Scientist: The target is a MoaF-like domain-containing protein: MSKFFAEKFVTVSYDGLVATNKYNTDASQVEYEIIEGPGKGSKGKSSCEWNEVSEGVYLISWQEDSGATVVHLDDFKKGTSMTFFSTANNEFYRLKGTLVVKDNGLSS

The starting design is a 71-residue minibinder: SKMTLYELLVENRDKAKKAVSFFFFQSGDAGLAKGFDPDSDEDIKKAVEKLVKKYSEDSLVRVFRSTFLNQ

The predicted pose of the binder on its target:
């Protein structure tokens, strides 16, 4: 039985670059936004697919309107993310960061 | 002591083009990286001037260190 990060609000911090990924009710779509660093204010929405590769660790991927491919290896147990970003111009970047999950905005 | 983005790029010219390309791509200005010569101090200066108008220099320096120097 798969565990979904549906409706989760995930903040990934790459040391100077911060992005948020908001997943819809069935985790089939991601709304992404860069909130700090290069690209700040950039946002979009993409269909995404994922696999749980081990307990609490997800491989999540999508393509952006720019043609860029984004792949996350997100470890929700350890709070870490490895992000691979490939552009339509054959540029390839690896970003390592930490993640924090905010389930639904509850602060009880 | 903190190094400026200019100083970091000049000291790491072999990584400067890729980093500058990333920064301008992220800002939607990918065309600004066309013809960028990492061996030209003037090109580095002009790129830094444009980037720090849009983004915190601290953020740019941290991304450069974490993403382009730490490979």
């Amino acid at each position: 039985m798969s565990k979904f990060f549906a409706e989760k609000f995930v903040t990934v911090s790459y040391d100077g670059l911060v992005a948020t990924n908001k997943y819809n009710t069935d985790a089939s779509q991601v709304e992404y936004e860069i909130i700090e660093g290069p690209g700040k204010g950039s946002k979009g929405k993409s269909s995404c697919e994922w696999n749980e590769v081990s307990e609490g660790v997800y491989l999540i991927s999508w393509q952006e309107d720019s043609g860029a491919t984004v792949v996350h290896l997100d470890d929700f147990k350890k709070g870490t993310s490895m992000t691979f970003f490939s552009t339509a111009n054959n540029e390839f970047y690896r970003l390592k960061g930490t993640l924090v999950v905010k389930d639904n905005g509850l602060s009880s | 002591s903190k190094m400026t983005l200019y100083e970091l790029l000049v000291e790491n010219r072999d990584k400067a083009k890729k980093a500058v390309s990333f920064f301008f791509f992220q800002s939607g200005d990918a065309g600004l990286a066309k013809g960028f010569d990492p061996d030209s101090d003037e090109d580095i200066k002009k790129a830094v001037e444009k980037l720090v108008k849009k983004y915190s220099e601290d953020s740019l320096v941290r991304v450069f260190r974490s993403t382009f120097l730490n490979q």

How does it sit?

Colleague: In helix 2, binder Lys18 hydrogen-bonds to the target's Phe92 backbone, Phe22 and Phe25 cover target Phe85, and Phe23 and Gln26 meet target Pro38. Binder Tyr55, in a loop, and Leu60 and Val63, in helix 4, also surround that proline, while Arg62 forms a salt bridge with target Asp15. Every structure and effect here is computed, and none is confirmed by experiment.

Scientist: What does p.Lys18Trp do?

Colleague: Computed binding drops sharply, and no reliable pose emerges. A rigid indole probably cannot reproduce lysine's reach to the target's Phe92 backbone.

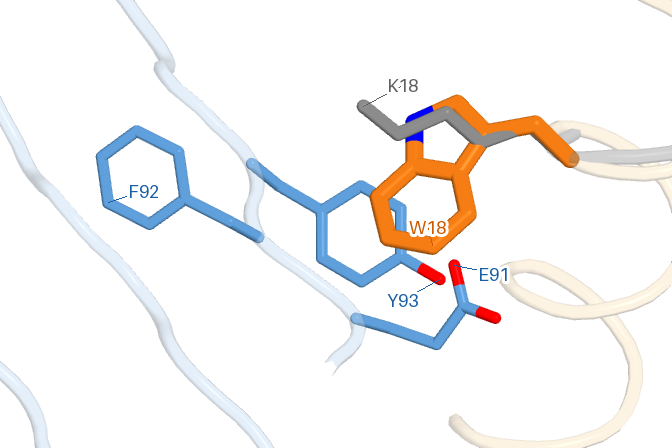
p.Lys18Trp overlaid on the earlier pose near target Glu91, Phe92 and Tyr93, with the old side chain gray, the new orange and the target blue. Here and below, any dashes link polar atoms that lie close in one sampled model; the text counts only contacts that most of the models share.

Scientist: And p.Lys18Leu/p.Thr67Ser?

Colleague: It ranks far lower, with its placement uncertain. Binder Thr67 only grazes the target, so I suspect leucine, which lacks lysine's charge and side-chain hydrogen bond.

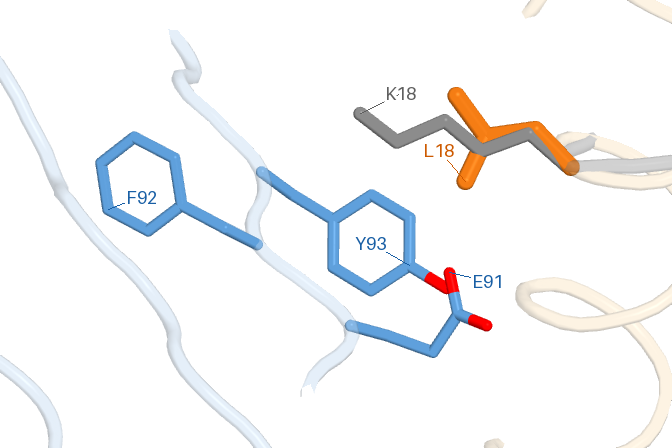
p.Lys18Leu overlaid on the earlier pose near target Glu91, Phe92 and Tyr93.

Scientist: What about p.Phe68Leu, in helix 4?

Colleague: It is predicted to bind better and becomes the running best. Leucine keeps the contact with target Tyr93, while binder Ser21 gains target Glu91 and binder Ser66 bonds to the target's Asp15 backbone. The smaller side chain may let the helices settle.

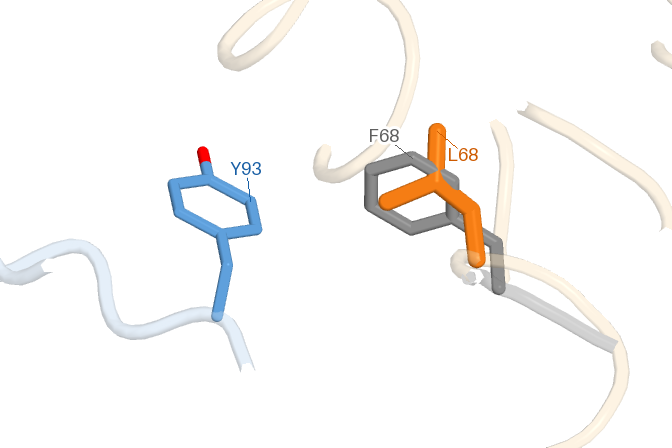
p.Phe68Leu beside target Tyr93.

Scientist: From there, p.Phe25Leu/p.Leu60Trp/p.Ser66Gly?

Colleague: A much poorer predicted binder, without a dependable pose. It removes the ring over target Phe85 and Thr87, adds bulk beside target Pro38 and puts helix-weakening glycine by target Asp15. Any of these could matter.

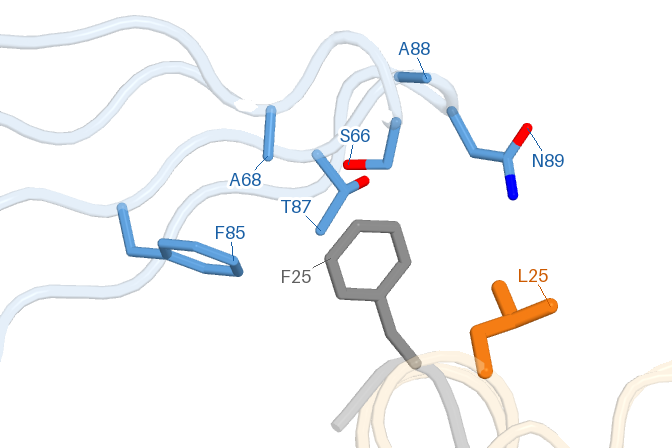
p.Phe25Leu near target Ser66, Ala68, Phe85 and Thr87.

Scientist: How does p.Phe23Leu/p.Gln26Ser/p.Ser27Asn fare in helix 2?

Colleague: Computed binding falls steeply, and the pose is unresolved. Binder Phe23 and Gln26 both rest on target Pro38, so shrinking them may leave it poorly covered.

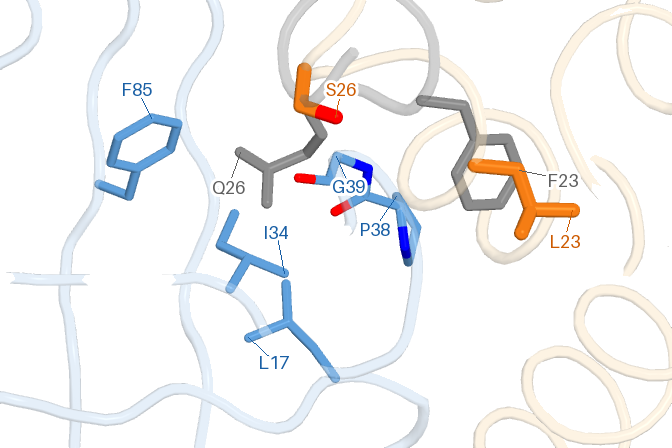
p.Gln26Ser and p.Phe23Leu near target Ile34, Pro38 and Gly39.

Scientist: And p.Phe25His/p.Glu42Asp?

Colleague: That ranks higher and is carried forward. Histidine keeps a ring against target Phe85 and Thr87 while giving up target Ser66 and Ala68, and may suit threonine's polar hydroxyl. Binder position 42, in helix 3, makes no lasting contact, but the two substitutions aren't separated.

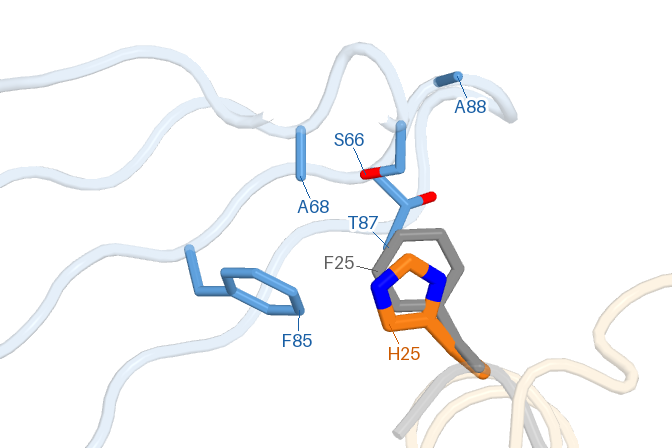
p.Phe25His near target Ser66, Ala68, Phe85 and Thr87.

Scientist: What follows from p.Lys18Arg/p.Gln26Leu/p.Lys50Ile?

Colleague: Computed binding goes up, making this the running best. Arginine preserves the bond to the target's Phe92 backbone. Leucine trades glutamine's hydrogen bond to target Pro38 for nonpolar contact with target Ile34, and binder Phe22 gains target Leu95. Binder Ile50 stays off the interface. Better hydrophobic packing is plausible, though no substitution earns sole credit.

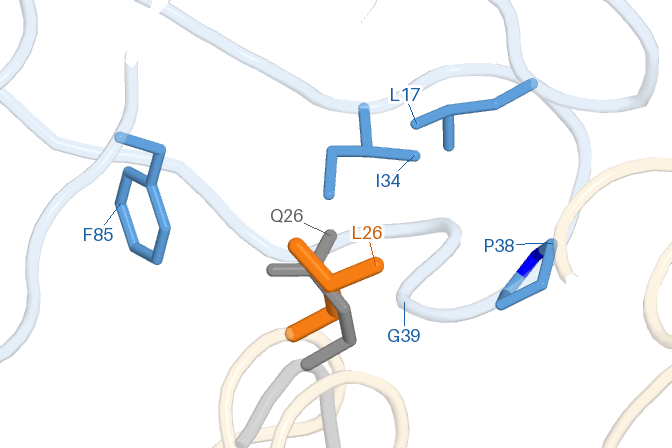
p.Gln26Leu near target Leu17, Ile34, Pro38 and Phe85.

Scientist: Then p.Lys17Glu/p.Arg18Lys/p.Phe23Ile?

Colleague: It is predicted to bind far worse. The restored lysine misses the target's Phe92 backbone, isoleucine only brushes target Pro38, and binder Leu26 loses that proline. The new glutamate may also be repelled by target Glu91.

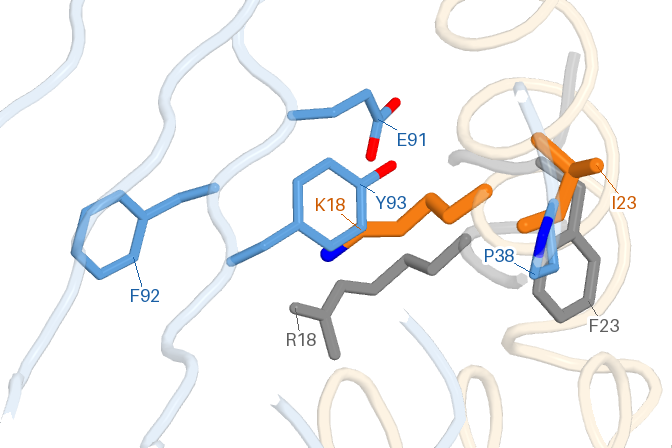
p.Arg18Lys and p.Phe23Ile near target Pro38, Glu91, Phe92 and Tyr93.

Scientist: What about p.Leu26Val/p.Leu60Lys?

Colleague: The design ranks much lower and finds no convincing pose. Both leucines lie against target Pro38; valine may fall short, and lysine brings charge to a nonpolar contact.

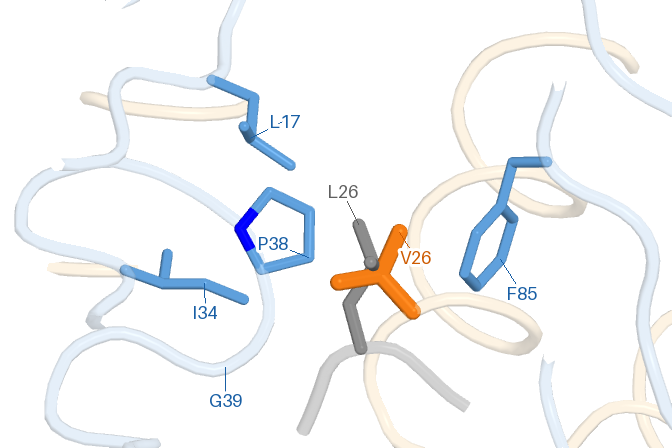
p.Leu26Val near target Leu17, Ile34 and Pro38.

Scientist: And p.Ser56Asp/p.Val63Ala?

Colleague: Computed binding is essentially level, so the running best stands. Alanine still touches target Gly16 and Pro38, suggesting a methyl suffices, and the loop aspartate makes no steady contact. Binder Leu26 gains target Leu17, while binder Tyr55 loses its bond to target Gly39.

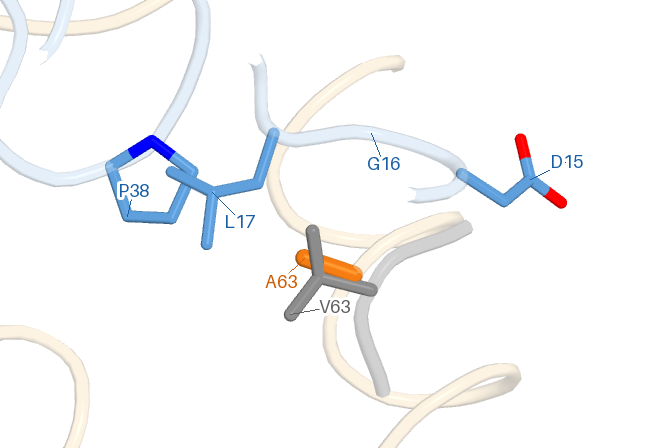
p.Val63Ala near target Gly16, Leu17 and Pro38.

Scientist: How about p.Ser21Asp/p.Phe23Met/p.Leu26Phe?

Colleague: It is a far poorer predicted binder. Aspartate gains hydrogen bonds to target Asn89 and Tyr93, and methionine keeps target Pro38, but phenylalanine exchanges that proline for target Phe85. That shift, or aspartate's proximity to acidic target Glu91, may outweigh the added bonds.

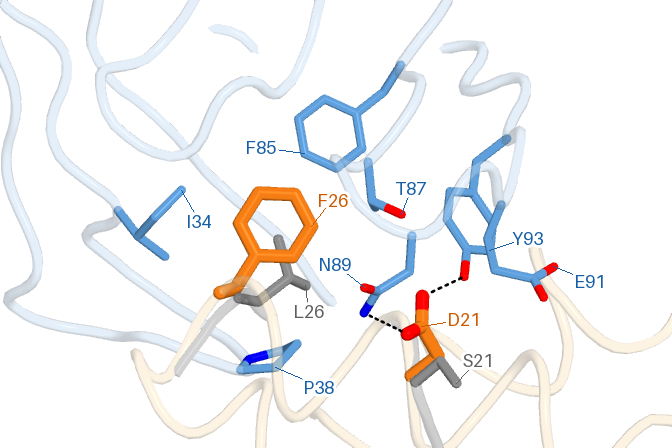
p.Leu26Phe and p.Ser21Asp near target Ile34, Phe85, Asn89, Glu91 and Tyr93.

Scientist: What do the loop substitutions p.Asp29Glu/p.Ser56Asp do?

Colleague: The ranking hardly moves, and neither is kept. That fits positions with no lasting target contact before or after.

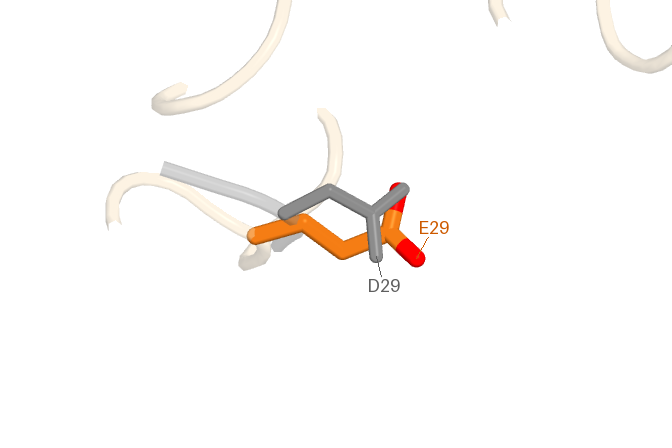
p.Asp29Glu, with no target residue close enough to draw.

Scientist: And p.His25Phe/p.Ser59Asp/p.Arg62Asn?

Colleague: Computed binding goes down. Phenylalanine regains target Ala68 and aspartate meets target Gly16 and Gly37, but asparagine loses the salt bridge to target Asp15. Removing a positive charge and adding a negative one near that acid may be the cost.

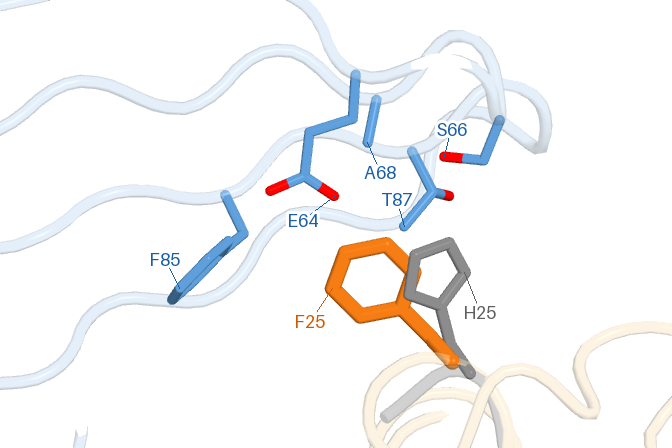
p.His25Phe near target Ala68, Phe85 and Thr87.

Scientist: What of p.Phe22Glu/p.Leu26Val/p.Thr67Glu?

Colleague: It ranks far lower, with no trustworthy pose. Binder Phe22 lies on target Phe85, Tyr93 and Leu95, where a carboxylate would probably be costly to bury, though the other substitutions may contribute.

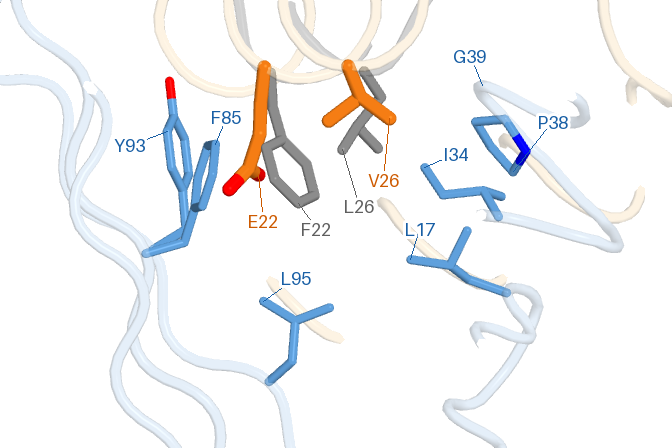
p.Leu26Val and p.Phe22Glu overlaid on the earlier pose near target Ile34, Pro38, Phe85, Tyr93 and Leu95.

Scientist: And p.Leu26Tyr/p.Leu60Trp?

Colleague: Predicted binding is much worse, and the placement is unclear. Large aromatics replacing the leucines may overcrowd target Pro38.

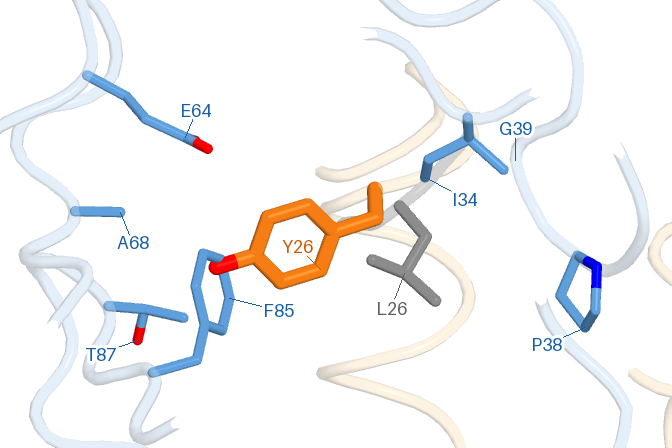
p.Leu26Tyr overlaid on the earlier pose near target Ile34, Pro38 and Phe85.

Scientist: How does p.Arg18Gln/p.Phe22Val do?

Colleague: Computed binding plunges, leaving no credible pose. Glutamine is shorter and uncharged, so may miss the target's Phe92 backbone, while valine offers the target's aromatic patch less surface.

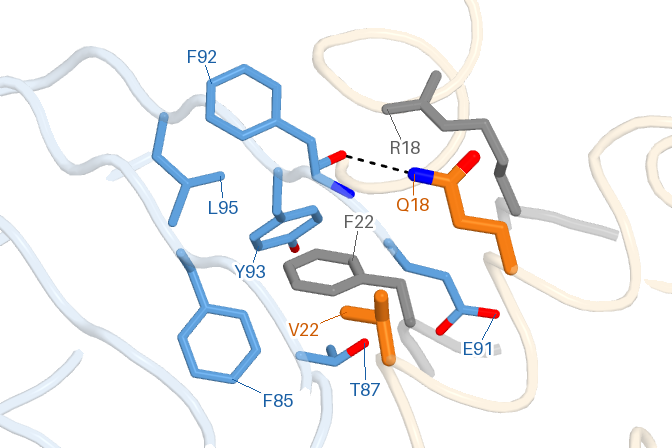
p.Phe22Val and p.Arg18Gln near target Phe85, Phe92, Tyr93 and Leu95.

Scientist: What about p.Tyr55Asn/p.Ser59Leu/p.Val63Ile?

Colleague: That ranks much lower. Asparagine keeps target Pro38 but loses tyrosine's packing and hydrogen bond at target Gly39. Leucine meets target Gly37 and isoleucine keeps valine's partners, yet binder Arg62 loses target Gly16. Added bulk may hold helix 4 away.

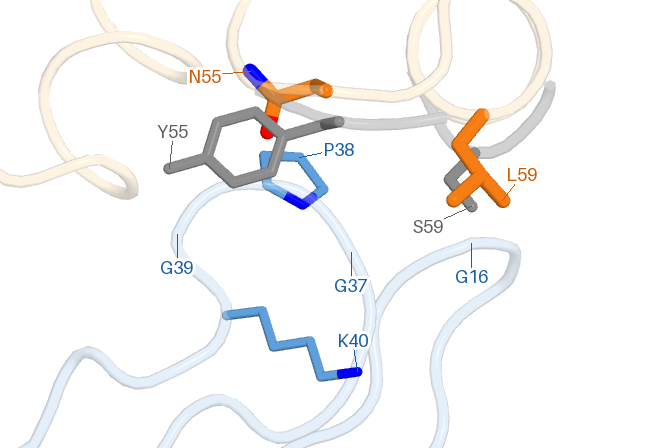
p.Tyr55Asn and p.Ser59Leu near target Gly16, Gly37, Pro38 and Gly39.

Scientist: And p.Phe22Leu/p.Phe23His/p.Ser27Glu?

Colleague: It is predicted to bind much worse, with no settled pose. Replacing both phenylalanines probably weakens nonpolar packing on target Phe85, Tyr93 and Pro38; glutamate's role near target Gly39 is unclear.

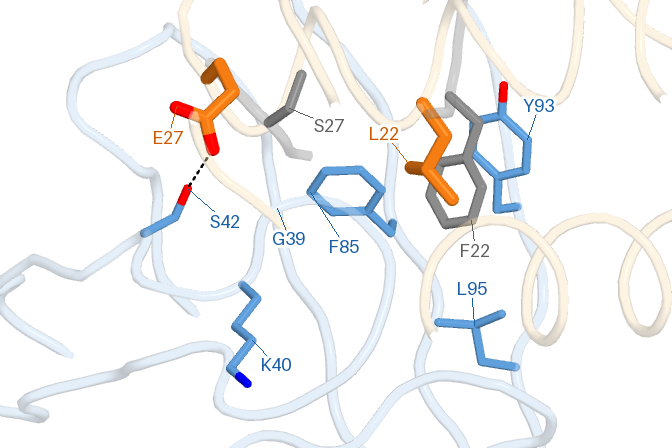
p.Phe22Leu and p.Ser27Glu near target Gly39, Ser42, Phe85 and Tyr93.

Scientist: What happens with p.Lys34Glu/p.Ser56Asp/p.Val63Ala?

Colleague: Computed binding goes up, and all three are kept. Alanine retains target Gly16 and Pro38, and binder Leu26 adds target Leu17 and Phe85. The other two substitutions made little difference in an earlier step, which points to p.Lys34Glu, at least in their company. That loop residue has no steady target contact, so the contacts don't explain its effect.

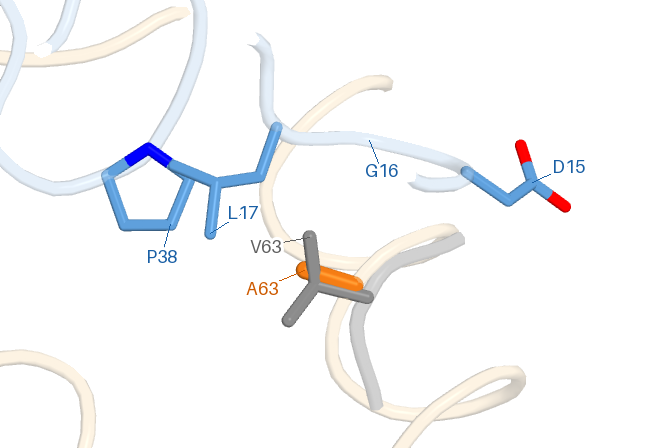
p.Val63Ala near target Asp15, Gly16, Leu17 and Pro38.

Scientist: Which design is best overall?

Colleague: That one, which ranks far above the start and has a confidently predicted interface: SKMTLYELLVENRDKAKRAVSFFFHLSGDAGLAEGFDPDSDDDIKKAVEILVKKYDEDSLVRAFRSTLLNQ

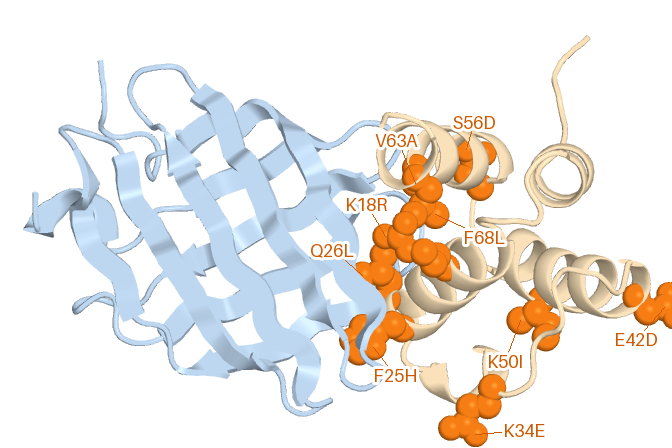
The final complex, target pale blue and binder pale orange, with side chains changed from the start as orange spheres.

Scientist: So what does this target want?

Colleague: The predictions favor nonpolar cover on two patches. Target Pro38 and its surroundings take binder Phe23, Tyr55, Leu26 and Leu60, with alanine or valine at 63. The target's Phe85, Tyr93 and Leu95 patch takes binder Phe22, flanked by a ring such as histidine at 25 and leucine at 68. Long, positive side chains suit the edges: binder Arg18 reaching the target's Phe92 backbone, and binder Arg62 pairing with target Asp15.

They disfavor tryptophan at binder position 18 and, on the evidence of combined substitutions, uncharged residues at 18 or 62, losing the rings at 22, 23 or 55, and exchanging the leucines at 26 or 60 for smaller, aromatic or charged side chains.